Interviewer: What is the target?

Designer: It is the nucleoid-associated protein CMQ51_06475 from unclassified Gammaproteobacteria, or possibly one domain of it. The site spans its N-terminal helix, a later helix and the C-terminal tail. All structures and binding effects here are computed predictions, not experimental findings.

Interviewer: Here is the target sequence: MKELGKMLRQAKEMQNNVKNTQKELEKTIINAESKNGFIKLEISCSHKIKSISIEDESLQDKIQLEKCFIEAFNDANKKIDKETKSKMSGVAGGILPPNFKLPF

And the starting design, a 94-residue minibinder: SITKKEYKKILLILLTKVREIISKIREKLKIKKIPSSRIILHSTMVLAKSTEKLIIELYNEVENGVEVSNEEKILKIELAKEIKDILESLVDKA

Backbone model:
Amino acid sequence: MKELGKMLRQAKEMQNNVKNTQKELEKTIINAESKNGFIKLEISCSHKIKSISIEDESLQDKIQLEKCFIEAFNDANKKIDKETKSKMSGVAGGILPPNFKLPF
Amino acid sequence: SITKKEYKKILLILLTKVREIISKIREKLKIKKIPSSRIILHSTMVLAKSTEKLIIELYNEVENGVEVSNEEKILKIELAKEIKDILESLVDKA
């Protein structure tokens, strides 16, 4: 009886933490850029692109423009992963054993 | 008014549903690569396996002759069902 009640509280807590953290990630904007800063992105941690800024210098060469976009999206992915791991690290609360390591 | 036989039957139904959730998590972990999905799936697996163990313990209590009042049977079923519903929701959203 007490074990079922404790488990229900843990499950509800995790459900709420997941819900709240997912809402936070949707609102979290990452600023990403190409190495030279000519391409800049605003993108949410839910992967919604909010804005793109392109400096005129990057428009001179199609291959260079494509390279800058690749760099900017790779930068965005790295930053989104870091932010997601940070915000999601606590959603399990006390459910996991102290020595459990989440694979990511 | 839940009989001992009905209680055991309901526990086995809930056990089957929890095992289906565990199988679904295992299948999703093969294809979900996003860290947020994987964190949810692994954490839900821990809860699901704990829930499976508790349902088995409830079933074995009755098999071993432990008396469970009608009020306790109803409450235990309600709690286990609520946990199962939350596990399903977590897996579906992952």
């Amino acid at each position: 009886m007490k074990e079922l009640g404790k488990m229900l509280r843990q499950a509800k807590e995790m459900q709420n933490n997941v819900k709240n953290t997912q809402k936070e990630l949707e609102k979290t904007i990452i600023n990403a850029e190409s190495k030279n800063g000519f391409i800049k992105l605003e993108i949410s941690c839910s992967h919604k692109i909010k804005s793109i800024s392109i400096e005129d210098e990057s428009l001179q060469d199609k291959i260079q423009l494509e390279k800058c976009f690749i760099e900017a999206f790779n930068d965005a992915n790295k930053k989104i992963d870091k932010e997601t791991k940070s915000k999601m690290s606590g959603v399990a609360g006390g459910i996991l054993p102290p020595n459990f390591k989440l694979p990511f | 008014s839940i009989t001992k036989k009905e209680y055991k039957k309901i526990l086995l139904i809930l056990l089957t549903k929890v095992r289906e959730i565990i199988s679904k998590i295992r299948e999703k972990l093969k294809i979900k690569k996003i860290p947020s999905s994987r964190i949810i799936l692994h954490s839900t697996m821990v809860l699901a396996k704990s829930t499976e163990k508790l349902i088995i313990e409830l079933y074995n209590e009755v098999e071993n002759g432990v008396e469970v009042s009608n009020e306790e049977k109803i409450l235990k079923i309600e709690l286990a069902k609520e946990i199962k519903d939350i596990l399903e929701s977590l897996v579906d959203k992952a």

How do they meet?

Designer: The binder's second helix touches all three parts of the site, while its third runs along the target's N-terminal helix. This design is our initial baseline, and each candidate is compared with the best so far.

Interviewer: Is V46Q, in the binder's second helix, likely to harm binding?

Designer: No, it is predicted to be neutral. Val46 rests against target Ile95 and Leu96. Glutamine keeps only Leu96, but an unfavorable approach between binder Glu57 and target Glu3 also disappears, perhaps offsetting the loss.

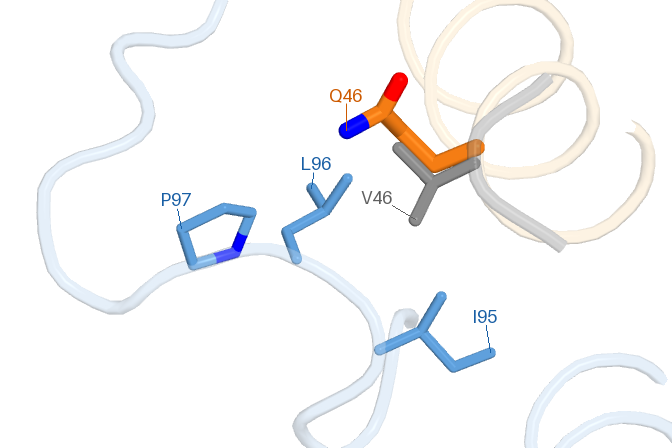
V46Q beside target Ile95, Leu96 and Pro97, with the old side chain gray, the new one orange and target residues blue. Throughout, dashed lines are the polar contacts of just the one model drawn; the text follows the consensus of the predictions, so the two can differ.

Interviewer: Is E72D, in the third helix, better, worse or the same?

Designer: The same, by prediction. Aspartate is shorter than glutamate but retains the charge and the contact with target Met1.

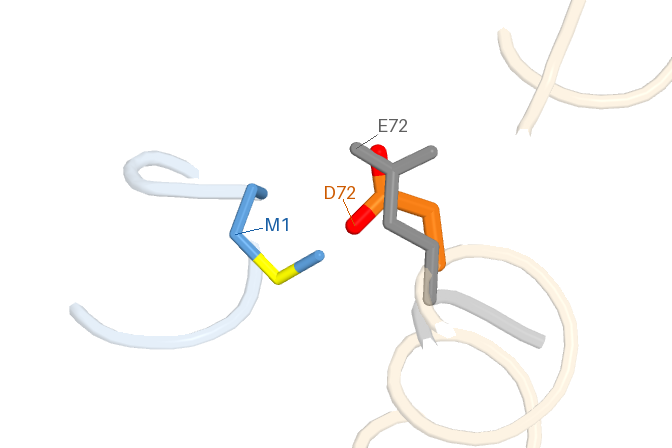
E72D next to target Met1.

Interviewer: Could S43L, in the second helix, give a tighter hold?

Designer: No, the modelled hold stays similar. Serine touches only target Met14, and leucine adds Val91, Ala92 and Leu96. That seems a good hydrophobic match, but binder Val46 loses target Ile95, which may cancel the benefit.

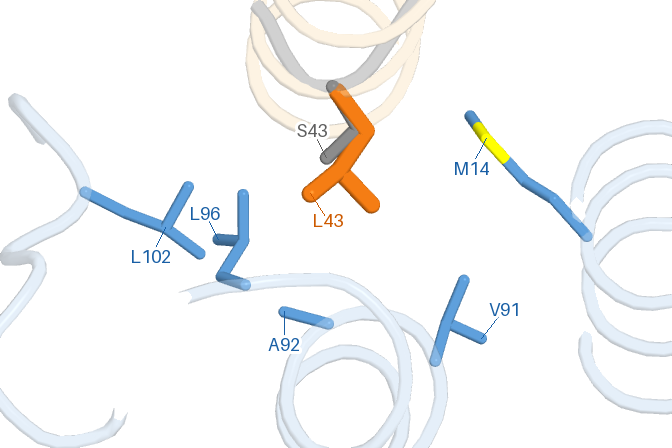
S43L among target Met14, Val91, Ala92, Leu96 and Leu102.

Interviewer: Would P35M, at the start of that helix, hurt binding?

Designer: No, it is predicted to help. Proline meets target Lys85 and Phe104, and methionine extends to Asp81 and Thr84 as well. Its long, flexible chain probably covers this surface more fully. Elsewhere, binder Leu47 gains target Met7, while binder Ile39 loses target Leu102. P35M enters the baseline.

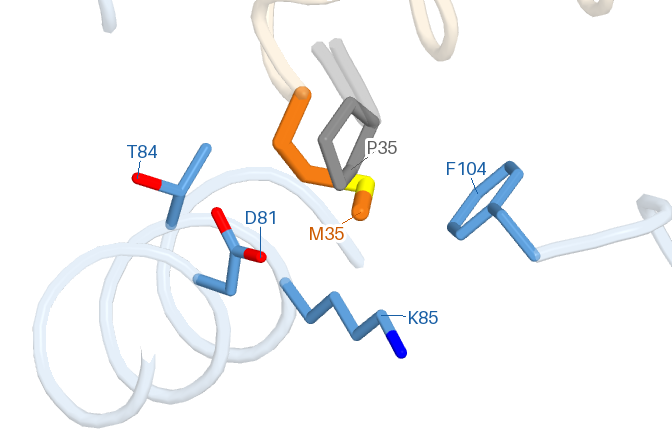
P35M with target Asp81, Thr84, Lys85 and Phe104.

Interviewer: How does L79E, in the third helix, compare?

Designer: Predicted binding is about the same. Glutamate preserves leucine's contact with target Leu4, adds Leu8 and hydrogen-bonds to the Gly5 backbone. Among other shifts, binder Glu72 and Leu75 let go of target Met1, so gains and losses may balance.

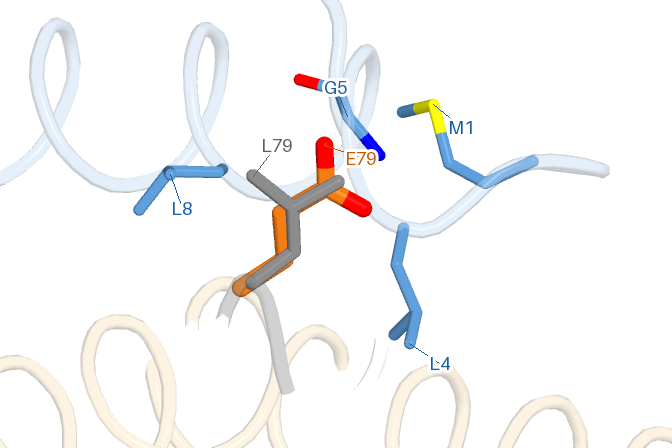
L79E near target Met1, Leu4, Gly5 and Leu8.

Interviewer: Could L75G, one turn earlier, strengthen the grip?

Designer: No, the computed grip hardly changes. Leucine lies against target Met1, whereas glycine only grazes it, and binder Glu72 loses that contact too. The target's very tip seems to contribute little.

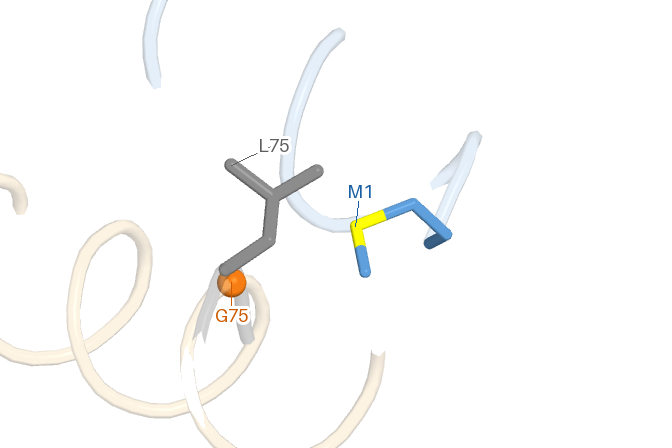
L75G beside target Met1.

Interviewer: Is I83Q, further along that helix, likely to be harmful?

Designer: No, likely neutral. Glutamine touches target Met7 and Leu8 as isoleucine does, presumably using its methylene groups. Binder Leu90 loses target Val18 without an evident cost.

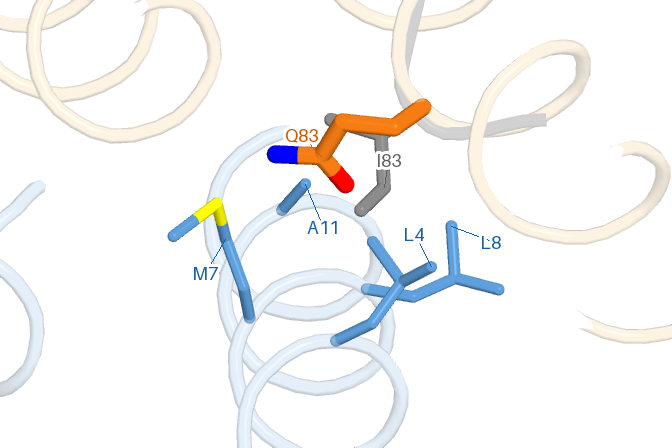
I83Q with target Leu4, Met7, Leu8 and Ala11.

Interviewer: Is a candidate with E20K and M35P better, worse or the same?

Designer: Worse, in the predictions. Position 20, in the first helix, has no stable target contact with either charge. Restoring proline at 35 keeps target Phe104 but gives up Asp81, Thr84 and Lys85, although binder Ile39 regains target Leu102. Since the opposite substitution helped on its own, proline is the likely cause.

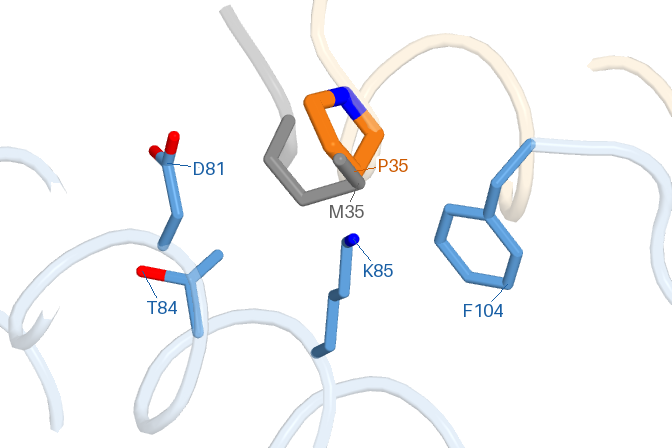
M35P near target Asp81, Thr84, Lys85 and Phe104.

Interviewer: Could M35E with T51L tighten the hold?

Designer: No, the predicted hold is looser. Glutamate retains target Thr84 and Lys85, but loses Phe104 and puts a negative charge near Asp81. In the second helix, Leu51 settles against target Met7, which threonine only brushes, while binder Leu47 loses that contact. Repulsion and lost aromatic packing are plausible causes, though the substitutions aren't separated.

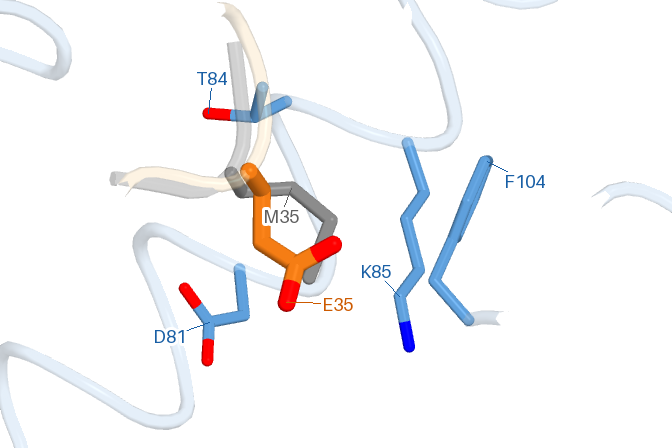
M35E with target Asp81, Thr84, Lys85 and Phe104.

Interviewer: Are I83T and L90Y, both in the third helix, likely to do harm?

Designer: Yes, the predicted harm is large. Threonine scarcely reaches target Met7 and Leu8. Leu90 sits against target Met14, Gln15 and Val18; tyrosine loses Val18 and forms hydrogen bonds to the Ala11 and Gln15 backbone. Binder Ile86 also loses target Gln15. The ring may fit poorly, but either substitution could contribute.

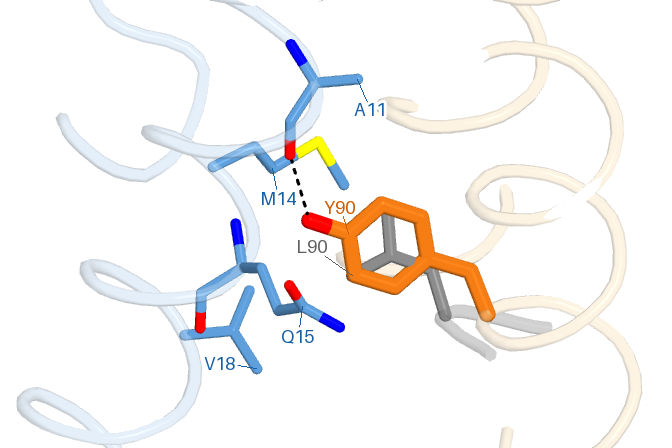
L90Y among target Ala11, Met14, Gln15 and Val18.

Interviewer: Where does I83T stand when paired with S50A?

Designer: About level with the baseline in predicted binding. Alanine, in the second helix, keeps serine's contact with target Met7. Thr83 again makes only glancing contacts. Its being tolerated here points toward Tyr90, or the combination, as the previous candidate's problem.

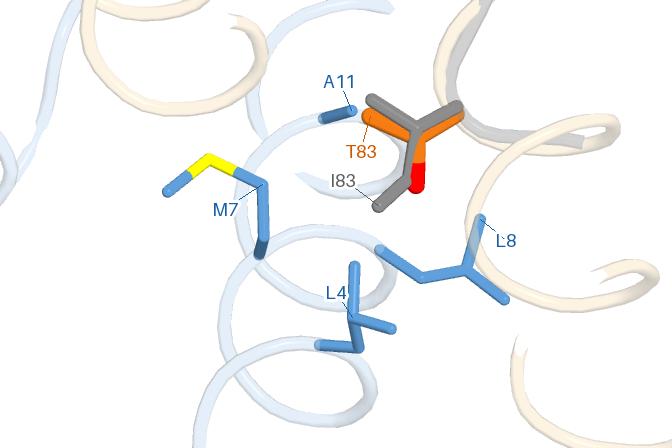
I83T near target Leu4, Met7, Leu8 and Ala11.

Interviewer: Could I34Q, in the loop before the second helix, improve the hold?

Designer: No, the expected hold is similar. Glutamine leans on target His47, which isoleucine hardly reaches, but that contact alone appears insufficient.

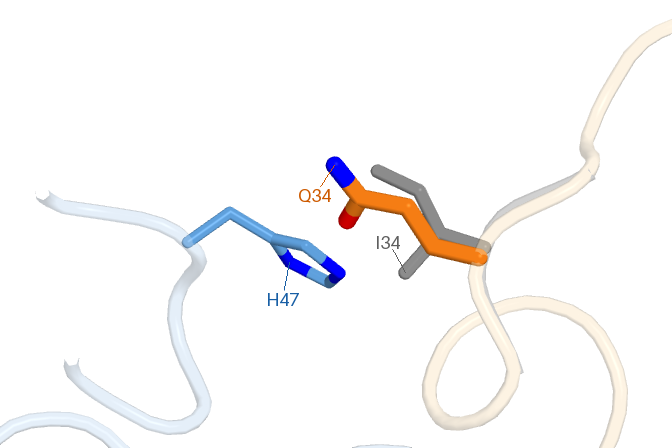
I34Q beside target His47.

Interviewer: Would L54N with S89T be detrimental?

Designer: No, the pair is predicted to be neutral. Asparagine, in the second helix, keeps leucine's contacts with target Glu3, Leu4 and Met7. Threonine, in the third, loses serine's hydrogen bond to target Gln15. Binder Glu57 no longer sits close to target Glu3, which may compensate.

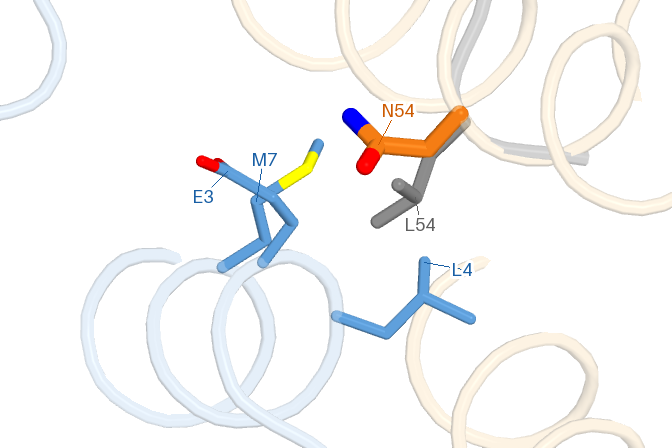
L54N with target Glu3, Leu4 and Met7.

Interviewer: Is K76N, in the third helix, better, worse or the same?

Designer: The same, as modelled. Lysine touches target Met1 and Leu4, and the shorter asparagine keeps only Leu4. Again, Met1 looks dispensable.

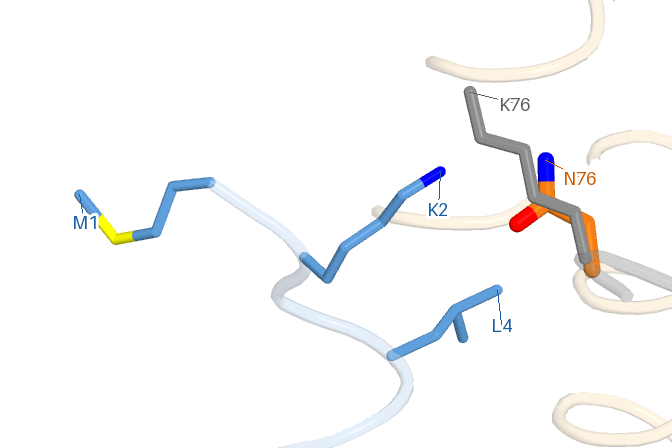
K76N near target Met1, Lys2 and Leu4.

Interviewer: Could I34R with K93L give a firmer grip?

Designer: Yes, the predicted grip is firmer. Arginine lies against target His47 and hydrogen-bonds to the Ser46 backbone, a bond neither isoleucine nor glutamine makes. At the end of the third helix, Lys93 only skims target Gln22. Leucine contacts target Val18 and Lys19, and its backbone hydrogen-bonds to Gln22. A nonpolar side chain plausibly suits valine and lysine's hydrocarbon stem. Neither substitution can be credited alone, and both join the baseline.

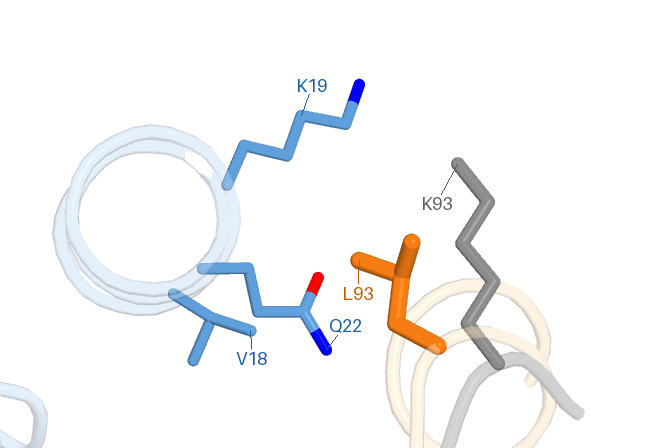
K93L with target Val18, Lys19 and Gln22.

Interviewer: Is S43F likely to harm binding?

Designer: No, it is predicted to be beneficial. To serine's contact with target Met14, phenylalanine adds Val91, Ala92, Leu96, Phe100 and Leu102. Leucine missed the last two, so the ring probably fills this hydrophobic pocket better and engages more of the tail. Binder His42 also gains target Leu102, binder Glu82 forms a salt bridge with target Lys12, and target Lys85 trades binder Met35 for Ile39. S43F is carried into the baseline.

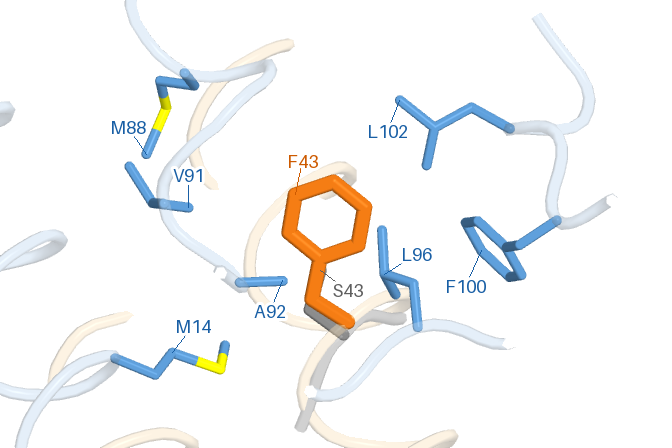
S43F among target Met14, Met88, Val91, Ala92, Leu96, Phe100 and Leu102.

Interviewer: How does M35Y with L54M compare?

Designer: Predicted binding is worse. Tyrosine keeps target Asp81, Thr84 and Phe104 and adds Lys85, while Met54 has the same partners as leucine. However, binder Ile39 loses target Lys85, and binder Leu47 and Ser50 lose target Met7. The second helix may sit less well, though the contacts don't reveal which substitution is responsible.

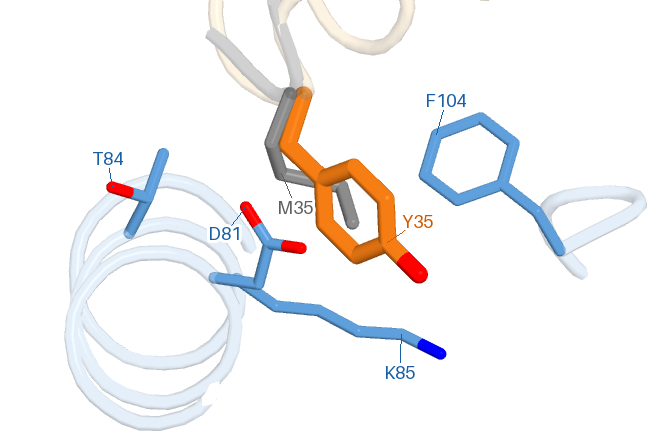
M35Y with target Asp81, Thr84, Lys85 and Phe104.

Interviewer: Which design comes out best overall?

Designer: The one carrying I34R, P35M, S43F and K93L. Its predicted binding is far better than the starting design's, and its interface is modelled with confidence.

Its sequence is: SITKKEYKKILLILLTKVREIISKIREKLKIKKRMSSRIILHFTMVLAKSTEKLIIELYNEVENGVEVSNEEKILKIELAKEIKDILESLVDLA

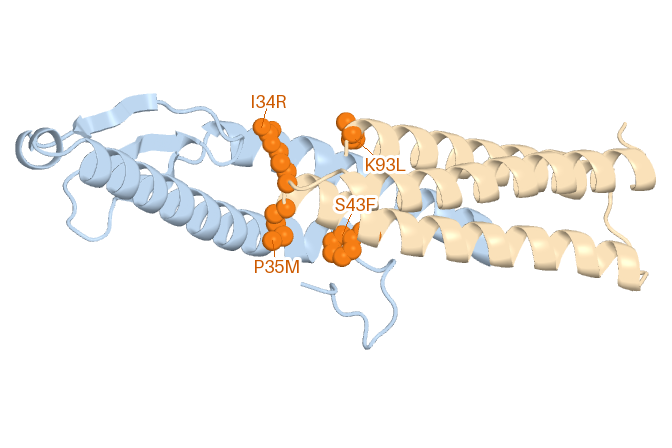
The final complex, with the target pale blue, the binder pale orange and side chains that differ from the start as orange spheres.

Interviewer: What does this target want from a binder?

Designer: The predictions favor broad nonpolar coverage. On the second helix, that means an aromatic ring at 43 for the pocket between target Met14 and the tail, and flexible methionine at 35 reaching Thr84 and Phe104. Binder Ile39, Ile40, Leu47, Ile86 and Leu90 supply surrounding packing, though none was varied alone. At the edges, the predictions favor arginine at 34, by the target's Ser46 and His47, together with leucine at 93, by its Val18.

Binder positions facing the target's N-terminal tip are forgiving, and 46 and 83 tolerate glutamine. The predictions argue against proline at 35 and, less certainly because other substitutions accompanied them, against glutamate or tyrosine there and tyrosine at 90. Added contacts seem most useful when the neighboring residues keep their own.